Side-chain changes in a nanobody directed at a ferritin-like diiron protein

The binder covers a largely helical surface in the C-terminal part of a ferritin-like diiron domain-containing protein from Chromatiales, where nonpolar side chains lie among charged ones. All structures and outcomes described here are computed, and none has been tested experimentally.

Target sequence: MSMRSNSRVIGLLGRALQLEMESAQQHMTRASLVSLWGDQALADHLTRLSDEEMGHADLITRQMLLLGYAPPGLSLNPVRPGRNPDEILALSRAHEWETVRFYEESANWFRRFQPDETGALFAHLLEQELGHVRQLGG

Starting nanobody (VHH): QVQLVESGGGLVQPGGSLRLSCAASGFTFSDSLMTWVRQAPGKGPEWIAVILSSGGTDRTDSTKGRFTISRDNAKNTLYLQMTSLKPEDTALYYCAKVDGSVSGLEYRGPGTQVTVSS

Predicted structure:
């Protein structure tokens, strides 16, 4: 495996971790906000999504460790909490679409250039994030 | 410049079928994630289905499997096959390109009206 291929794989895992941690933080913040507004049903839903994103972060971390790398430090984008339930859902959907796009592009790269366990993980995470789009859009 | 133009809508009776088309230009269609969205009178947008550049698809549970998204990359055309249509499916249907913008779905067409009525 070439040095550039290893760097690309570690870079993709690091970006995936960043996206998952951002999503977990965004969902957690929005869950707390709507709970303070008294909407516990929506808060519970967003809390479940946050927990799932942390599970994804765990899978990515384990894959990095299996490859012999410690996860990098992360710089997360600022939280956009939203002003009302409709905006919260719209912001959450937009982030999920960004994550879906990233995983689809990455999974395609692995299928074409390096079909391995990391690629299979990204394809699995793509399916999970499509499930999140369904939960938030429908 | 991204352009999306929908067609194939119209008036149909309950239980009927329609096939919507979306002609795309101004971008590399075969590399793009494409979606269908609908907006019923007085309601917000509702995501219907997505098709990946790889050909994989996913769809909303709310249509209960009655709608199928597909694409023809040679014709730069996206499709939505709708079956067992119900009055609650009455809406403006539009296609959209998934992108990295703030909304995630900024590029969309003007839509085609589907009306399901006796």
């Amino acid at each position: 495996m070439s040095m550039r291929s290893n760097s690309r794989v570690i870079g993709l895992l690091g970006r995936a971790l960043q996206l998952e941690m951002e999503s977990a933080q965004q969902h957690m913040t929005r869950a707390s906000l709507v709970s303070l507004w008294g909407d516990q049903a929506l808060a519970d839903h967003l809390t479940r999504l946050s927990d799932e994103e942390m599970g994804h972060a765990d899978l990515i971390t384990r894959q990095m460790l299996l490859l012999g790398y410690a996860p990098p430090g992360l710089s997360l984008n600022p939280v956009r909490p939203g002003r009302n339930p409709d905006e919260i859902l719209a912001l959450s959907r937009a982030h999920e679409w960004e994550t879906v796009r990233f995983y689809e592009e990455s999974a395609n790269w692995f299928r074409r250039f390096q079909p391995d366990e990391t690629g299979a993980l990204f394809a699995h995470l793509l399916e999970q994030e499509l499930g999140h789009v369904r939960q938030l859009g429908g | 410049q991204v352009q999306l133009v929908e067609s194939g809508g119209g008036l149909v009776q309950p239980g009927g079928s329609l096939r919507l088309s979306c002609a795309a230009s101004g971008f590399t269609f075969s590399d793009s994630l494409m979606t269908w969205v609908r907006q019923a009178p007085g309601k917000g947008p509702e995501w219907i289905a997505v098709i990946l550049s790889s050909g994989g698809t996913d769809r909303t549970d709310s249509t209960k499997g009655r709608f199928t998204i597909s694409r023809d990359n040679a014709k730069n055309t996206l499709y939505l096959q709708m079956t067992s249509l119900k009055p609650e499916d009455t809406a403006l249907y539009y296609c959209a390109k998934v992108d990295g913008s703030v909304s995630g779905l900024e590029y969309r067409g003007p839509g085609t009206q589907v009306t399901v009525s006796s």

Numbering runs sequentially along each chain and follows no antibody scheme. At the start, binder T35, W47, V50 and V98 gather around target W97, while binder L33, L52, S53 and S54 meet target E104. Binder D58 forms a salt bridge with target R134. Each candidate is made from and compared with the reference, the best design so far, and every change is in the binder.

1. S53->D is predicted to bind worse than the starting design. In CDR2, S53 hydrogen-bonds to target E104 and N108. The candidate cannot be placed reliably on the target, but an aspartate here would probably be repelled by the like charge of E104.

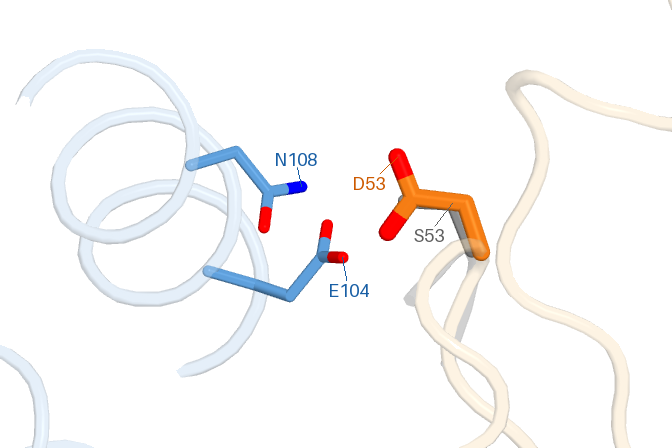
S53->D overlaid on the reference pose near target E104 and N108, with the old side chain gray, the new one orange and target residues blue. Only one of the repeated predictions is pictured each time, with dashes for its possible hydrogen bonds; the description keeps to bonds found in a majority of the models.

2. For S103->L, the predicted effect is negative. This CDR3 serine only grazes target A94, and the leucine candidate has no dependable pose. So marginal a contact does not explain the loss.

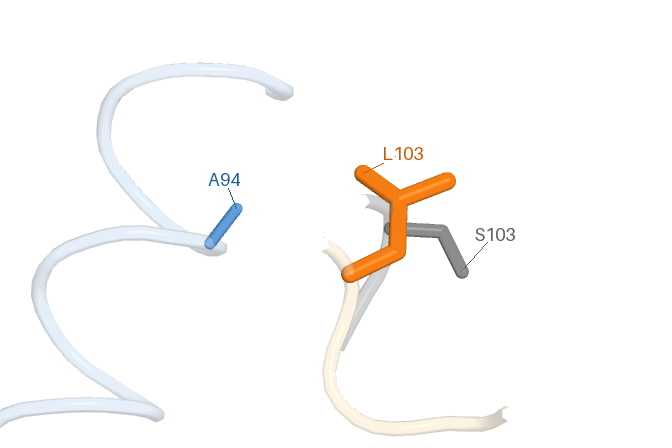
S103->L beside target A94.

3. L33->Y with S54->A is predicted to bind far better, and this candidate becomes the reference. In CDR1, L33 touches only target E104, whereas Y33 lies against W97, V100, R101 and E104 and hydrogen-bonds to the glutamate. In CDR2, A54 keeps the backbone hydrogen bond to E104 and adds packing. Binder L52 and V102 gain target V100 and L91 respectively, although binder T35 and W47 lose contacts. A broad ring with a polar tip plausibly suits this mixed patch, but neither change is tested alone.

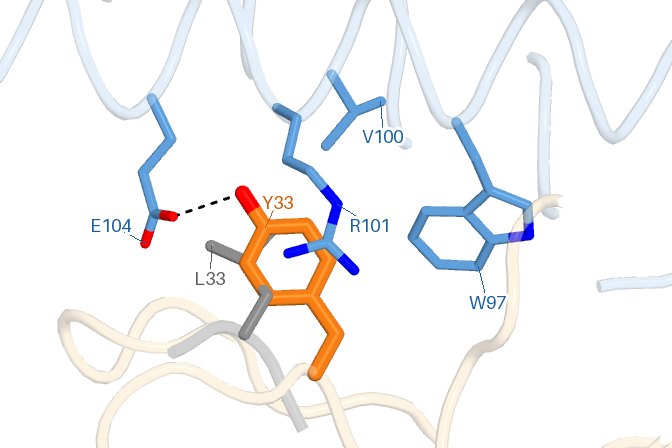
L33->Y among target W97, V100, R101 and E104.

4. Together, S53->R and G55->Y are predicted to destabilize the complex. R53 trades the serine's hydrogen bonds to target E104, including the backbone one, for salt bridges with E104 and E105. Also in CDR2, Y55 finds no lasting partner where glycine brushes E104. Binder W47 regains target W97, but binder D58 stops packing against target R134. Either change could be responsible.

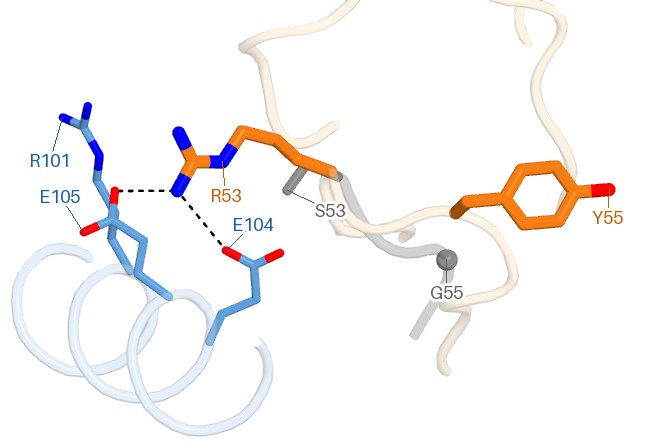
S53->R and G55->Y with target R101, E104 and E105.

5. T57->L has a negative predicted effect. Threonine and leucine alike only skim target L130 from this CDR2 position, so the contacts offer no explanation.

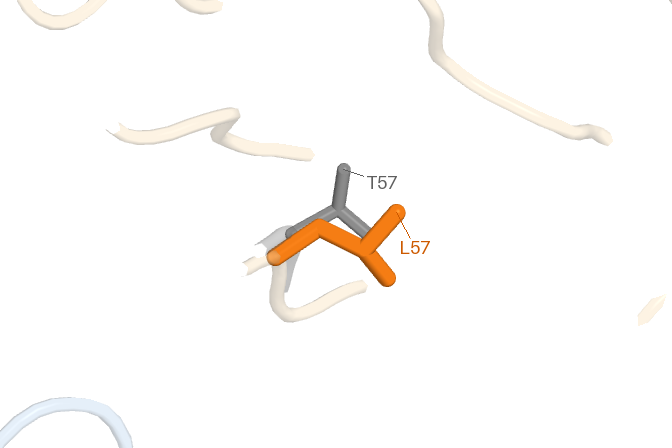
T57->L, with no target residue near enough to be drawn.

6. The candidate carrying A54->V and G100->L is predicted to bind far worse. V54 preserves the alanine's contacts with target E104. In CDR3, G100 lightly touches target A94 and W97, while L100 rests against W97 and R101. Binder D58 loses its packing on target R134. The added bulk may shift the binder on the surface, though the two changes cannot be separated here.

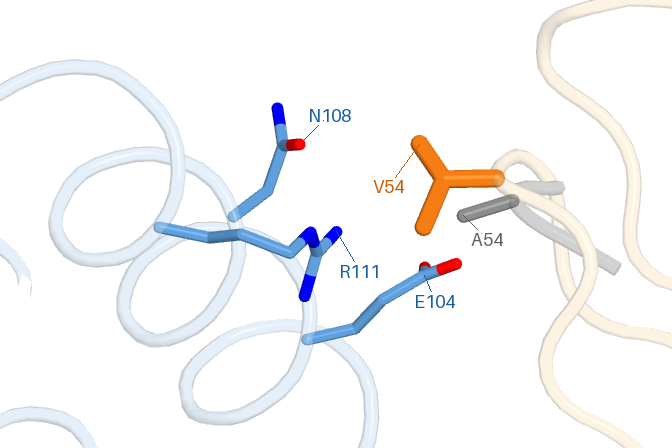
A54->V near target E104, N108 and R111.

7. L52->N is predicted to destabilize the complex greatly. The CDR2 leucine spans target V100, E104, L126 and L130, a mostly nonpolar patch. No reliable arrangement emerges with asparagine, whose polar amide is probably a poor cover for that surface.

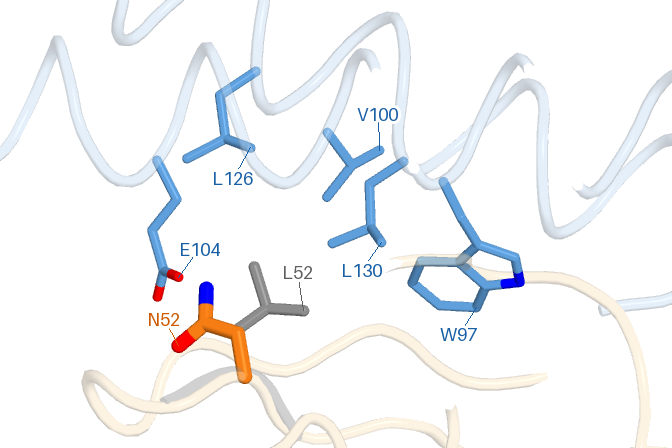
L52->N overlaid on the reference pose among target W97, V100, E104, L126 and L130.

8. With V98->P, the predicted effect is strongly negative. V98 in CDR3 sits against target W97, and the candidate's placement is uncertain. Proline restricts the backbone and removes an amide hydrogen, which may distort the base of the loop.

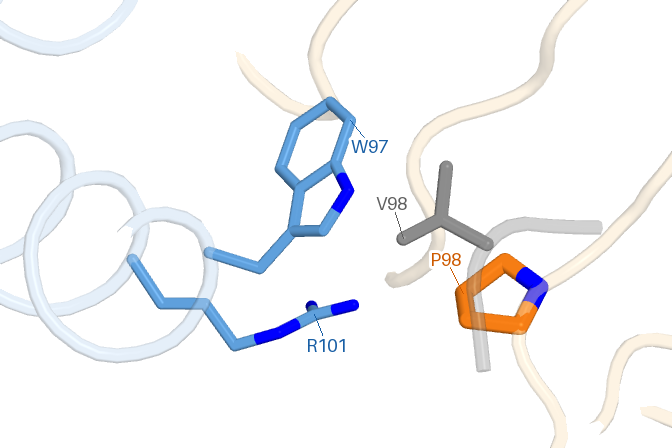
V98->P overlaid on the reference pose beside target W97 and R101.

9. Combining Y33->H with V102->G gives a candidate predicted to bind much worse. Its pose is unresolved. Histidine may fail to reproduce the tyrosine's broad packing and its hydrogen bond to target E104, while glycine removes the CDR3 side chain that meets target L91. The share of each is unknown.

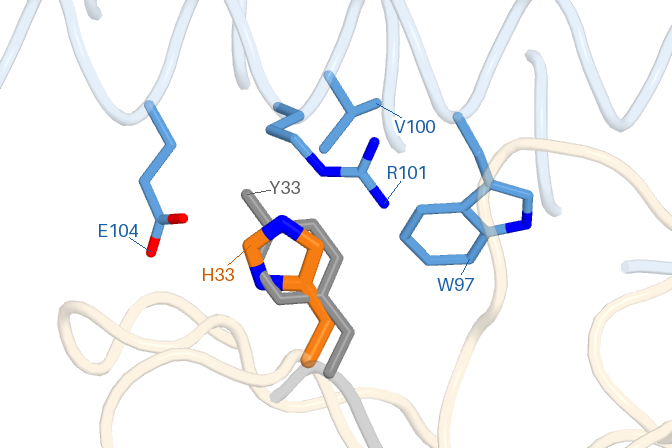
Y33->H with target W97, V100, R101 and E104.

10. G55->A has a large negative predicted effect. The glycine's faint contact with target E104 disappears, as does the packing of binder D58 on target R134. Since alanine adds only a methyl group, and the tyrosine candidate also fares worse, CDR2 may need a backbone shape here that glycine adopts most easily.

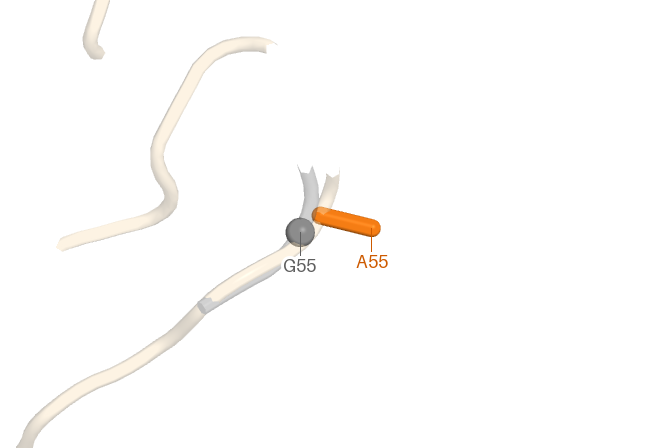
G55->A, with no target residue close enough to appear.

11. Y33->N and V50->D are together predicted to destabilize the complex severely. In the reference, both Y33 and the CDR2 residue V50 touch target W97. The candidate has no trustworthy pose. Losing the aromatic ring and putting a charge beside the tryptophan could each be costly.

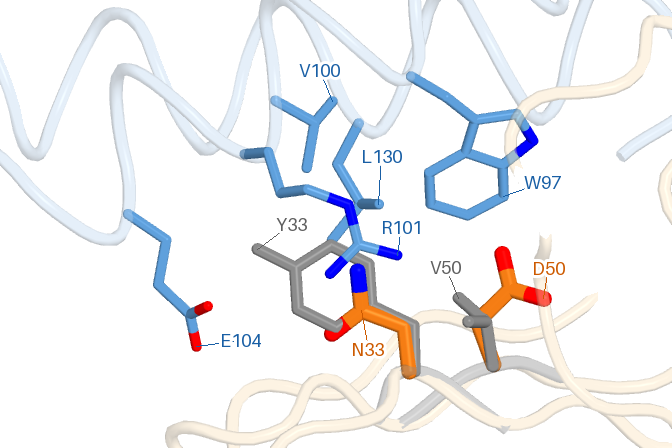
Y33->N and V50->D overlaid on the reference pose with target W97, V100, R101, E104 and L130.

12. G100->I is predicted to bind worse. Isoleucine packs against target W97 and R101, where glycine only brushes A94 and W97, but binder V102 loses target L91. As with leucine in candidate 6, a bulky residue here adds contact without a net benefit, perhaps because CDR3 has to adjust around it.

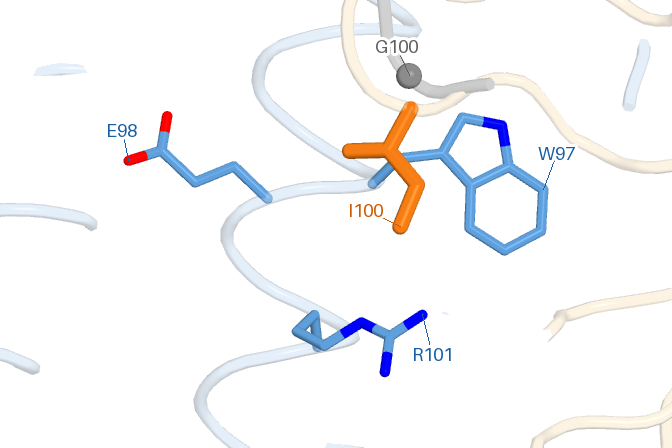
G100->I near target W97, E98 and R101.

13. For A54->R with V98->M, the predicted effect is strongly negative. The reference has compact side chains at both sites, A54 against target E104 and V98 against target W97. Either longer replacement might fit poorly, but without a credible pose the cause remains open.

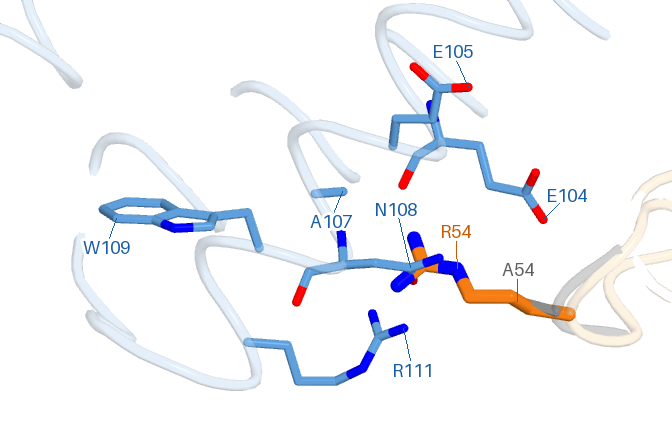
A54->R overlaid on the reference pose, with target residues including E104, N108 and R111.

14. The pair L52->F and G55->D is predicted to bind far worse. No dependable pose results. Phenylalanine may be too large for the leucine's place among target V100, E104, L126 and L130. Aspartate removes the glycine that proves sensitive in candidate 10 and brings negative charge near E104, so the loss cannot be pinned on phenylalanine.

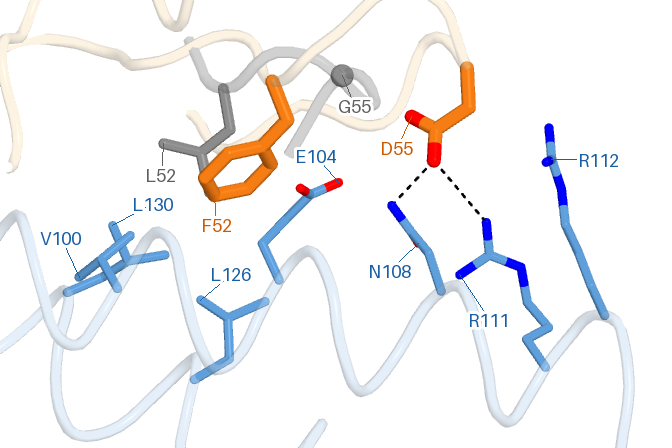
L52->F and G55->D with target residues including V100, E104, L126 and L130.

15. A54->R with V98->P is predicted to destabilize the complex greatly. The candidate cannot be positioned with confidence, leaving the contacts with target E104 and W97 in doubt. Proline alone causes a large loss in candidate 8, so this result says little about arginine.

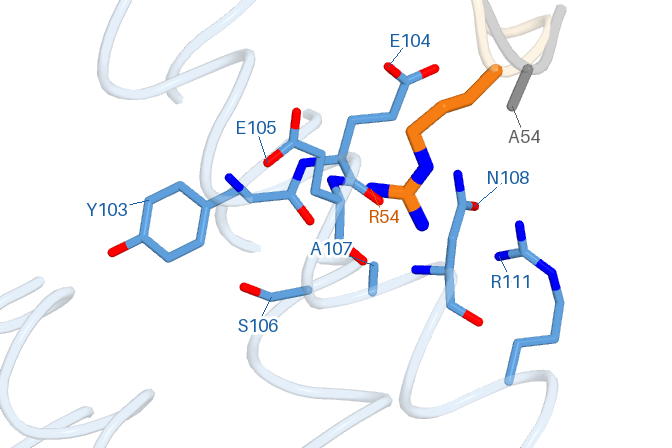
A54->R overlaid on the reference pose, with target residues including E104, E105 and N108.

16. The V98->L candidate is predicted to bind much worse. Both side chains lie against target W97, so the contacts do not account for the difference. With the proline and methionine results, this suggests that the site favors valine's small, beta-branched shape and that hydrophobicity is not enough.

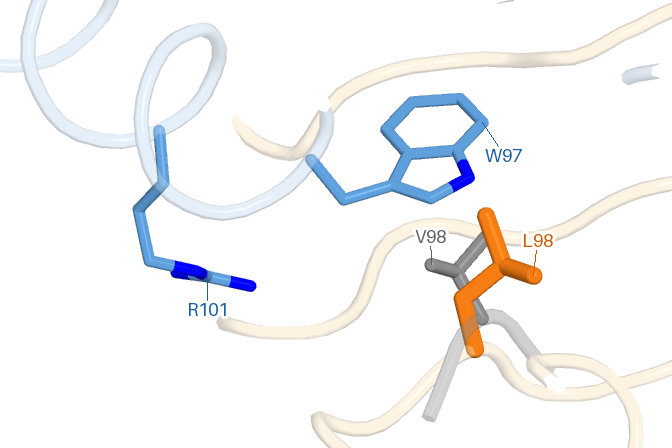
V98->L beside target W97 and R101.

17. S53->R with G56->T has a positive predicted effect, and both CDR2 changes pass into the reference. R53 keeps the backbone hydrogen bond to target E104, packs against it, and replaces the serine's other hydrogen bond with salt bridges to E104 and E105. T56 lightly touches target L126 and L130, where glycine has no steady contact. Binder V50 gains target L130 as binder L52 loses target V100. Arginine plausibly complements the acidic pair, and the loss in candidate 4 may stem from G55->Y, but neither of the present changes is isolated.

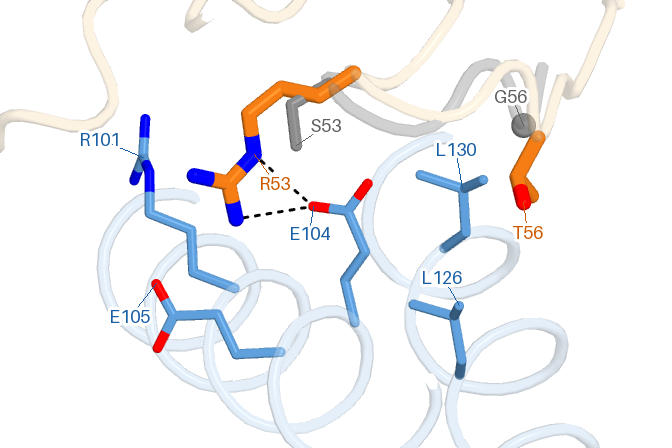
S53->R and G56->T with target R101, E104, E105, L126 and L130.

18. A54->Y is predicted to stabilize the complex and is retained. In the current reference, A54 offers only its backbone hydrogen bond to target E104. Tyrosine keeps that bond and lies against E104 and N108, while binder T56 settles onto target L126. The gain probably comes from covering more of the helical surface.

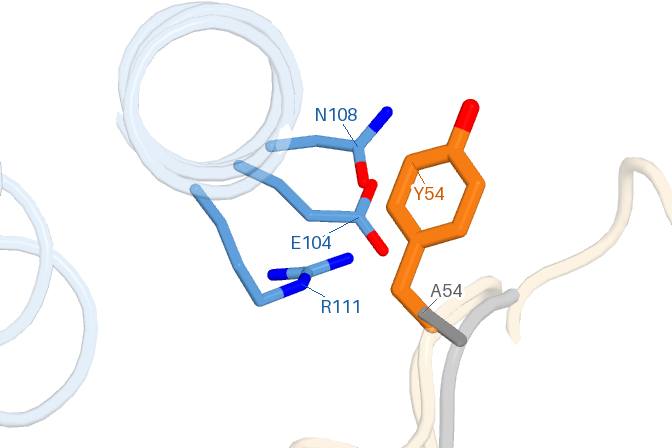
A54->Y near target E104, N108 and R111.

Candidate 18 is the best design overall. It carries L33->Y, S53->R, S54->Y (by way of alanine) and G56->T, has a confidently modelled interface, and is predicted to bind far better than the start.

Final sequence: QVQLVESGGGLVQPGGSLRLSCAASGFTFSDSYMTWVRQAPGKGPEWIAVILRYGTTDRTDSTKGRFTISRDNAKNTLYLQMTSLKPEDTALYYCAKVDGSVSGLEYRGPGTQVTVSS

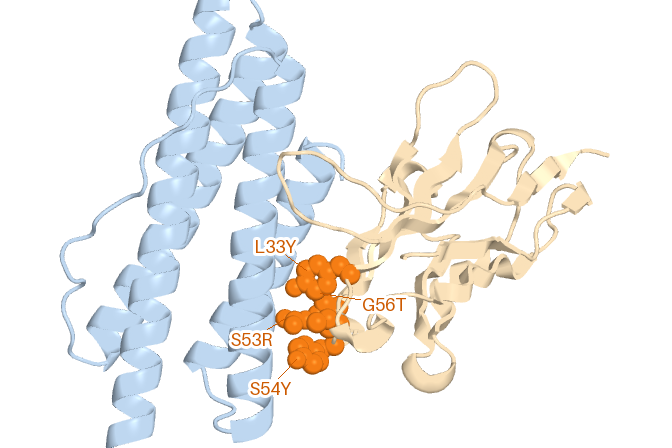
The final complex, with the target pale blue, the binder pale orange and side chains that differ from the start as orange spheres.

The predictions favor a binder that surrounds target E104 while covering the nonpolar surface beside it. Tyrosine at binder position 33 serves both ends, reaching target W97, V100 and R101 and hydrogen-bonding to E104. In CDR2, the favored combination is leucine at 52 against target L130, arginine at 53 facing the glutamates, tyrosine at 54 over target N108 and threonine at 56 against target L126, with backbone hydrogen bonds from 53 and 54 to E104. Support for Y33, R53 and T56 comes only from paired changes. In CDR3, valines at 98 and 102 cover target W97 and the A90 and L91 pair, respectively. Binder V50 meets target L130, and binder W47 and D58, neither of them varied, engage target R134.

The predictions disfavor an acid at binder position 53, a small polar residue at 52, leucine at 57 or 103, and every tested replacement of V98. They also favor keeping glycine at 55 and 100, where larger side chains accompany worse predicted binding even when they add contact with the target.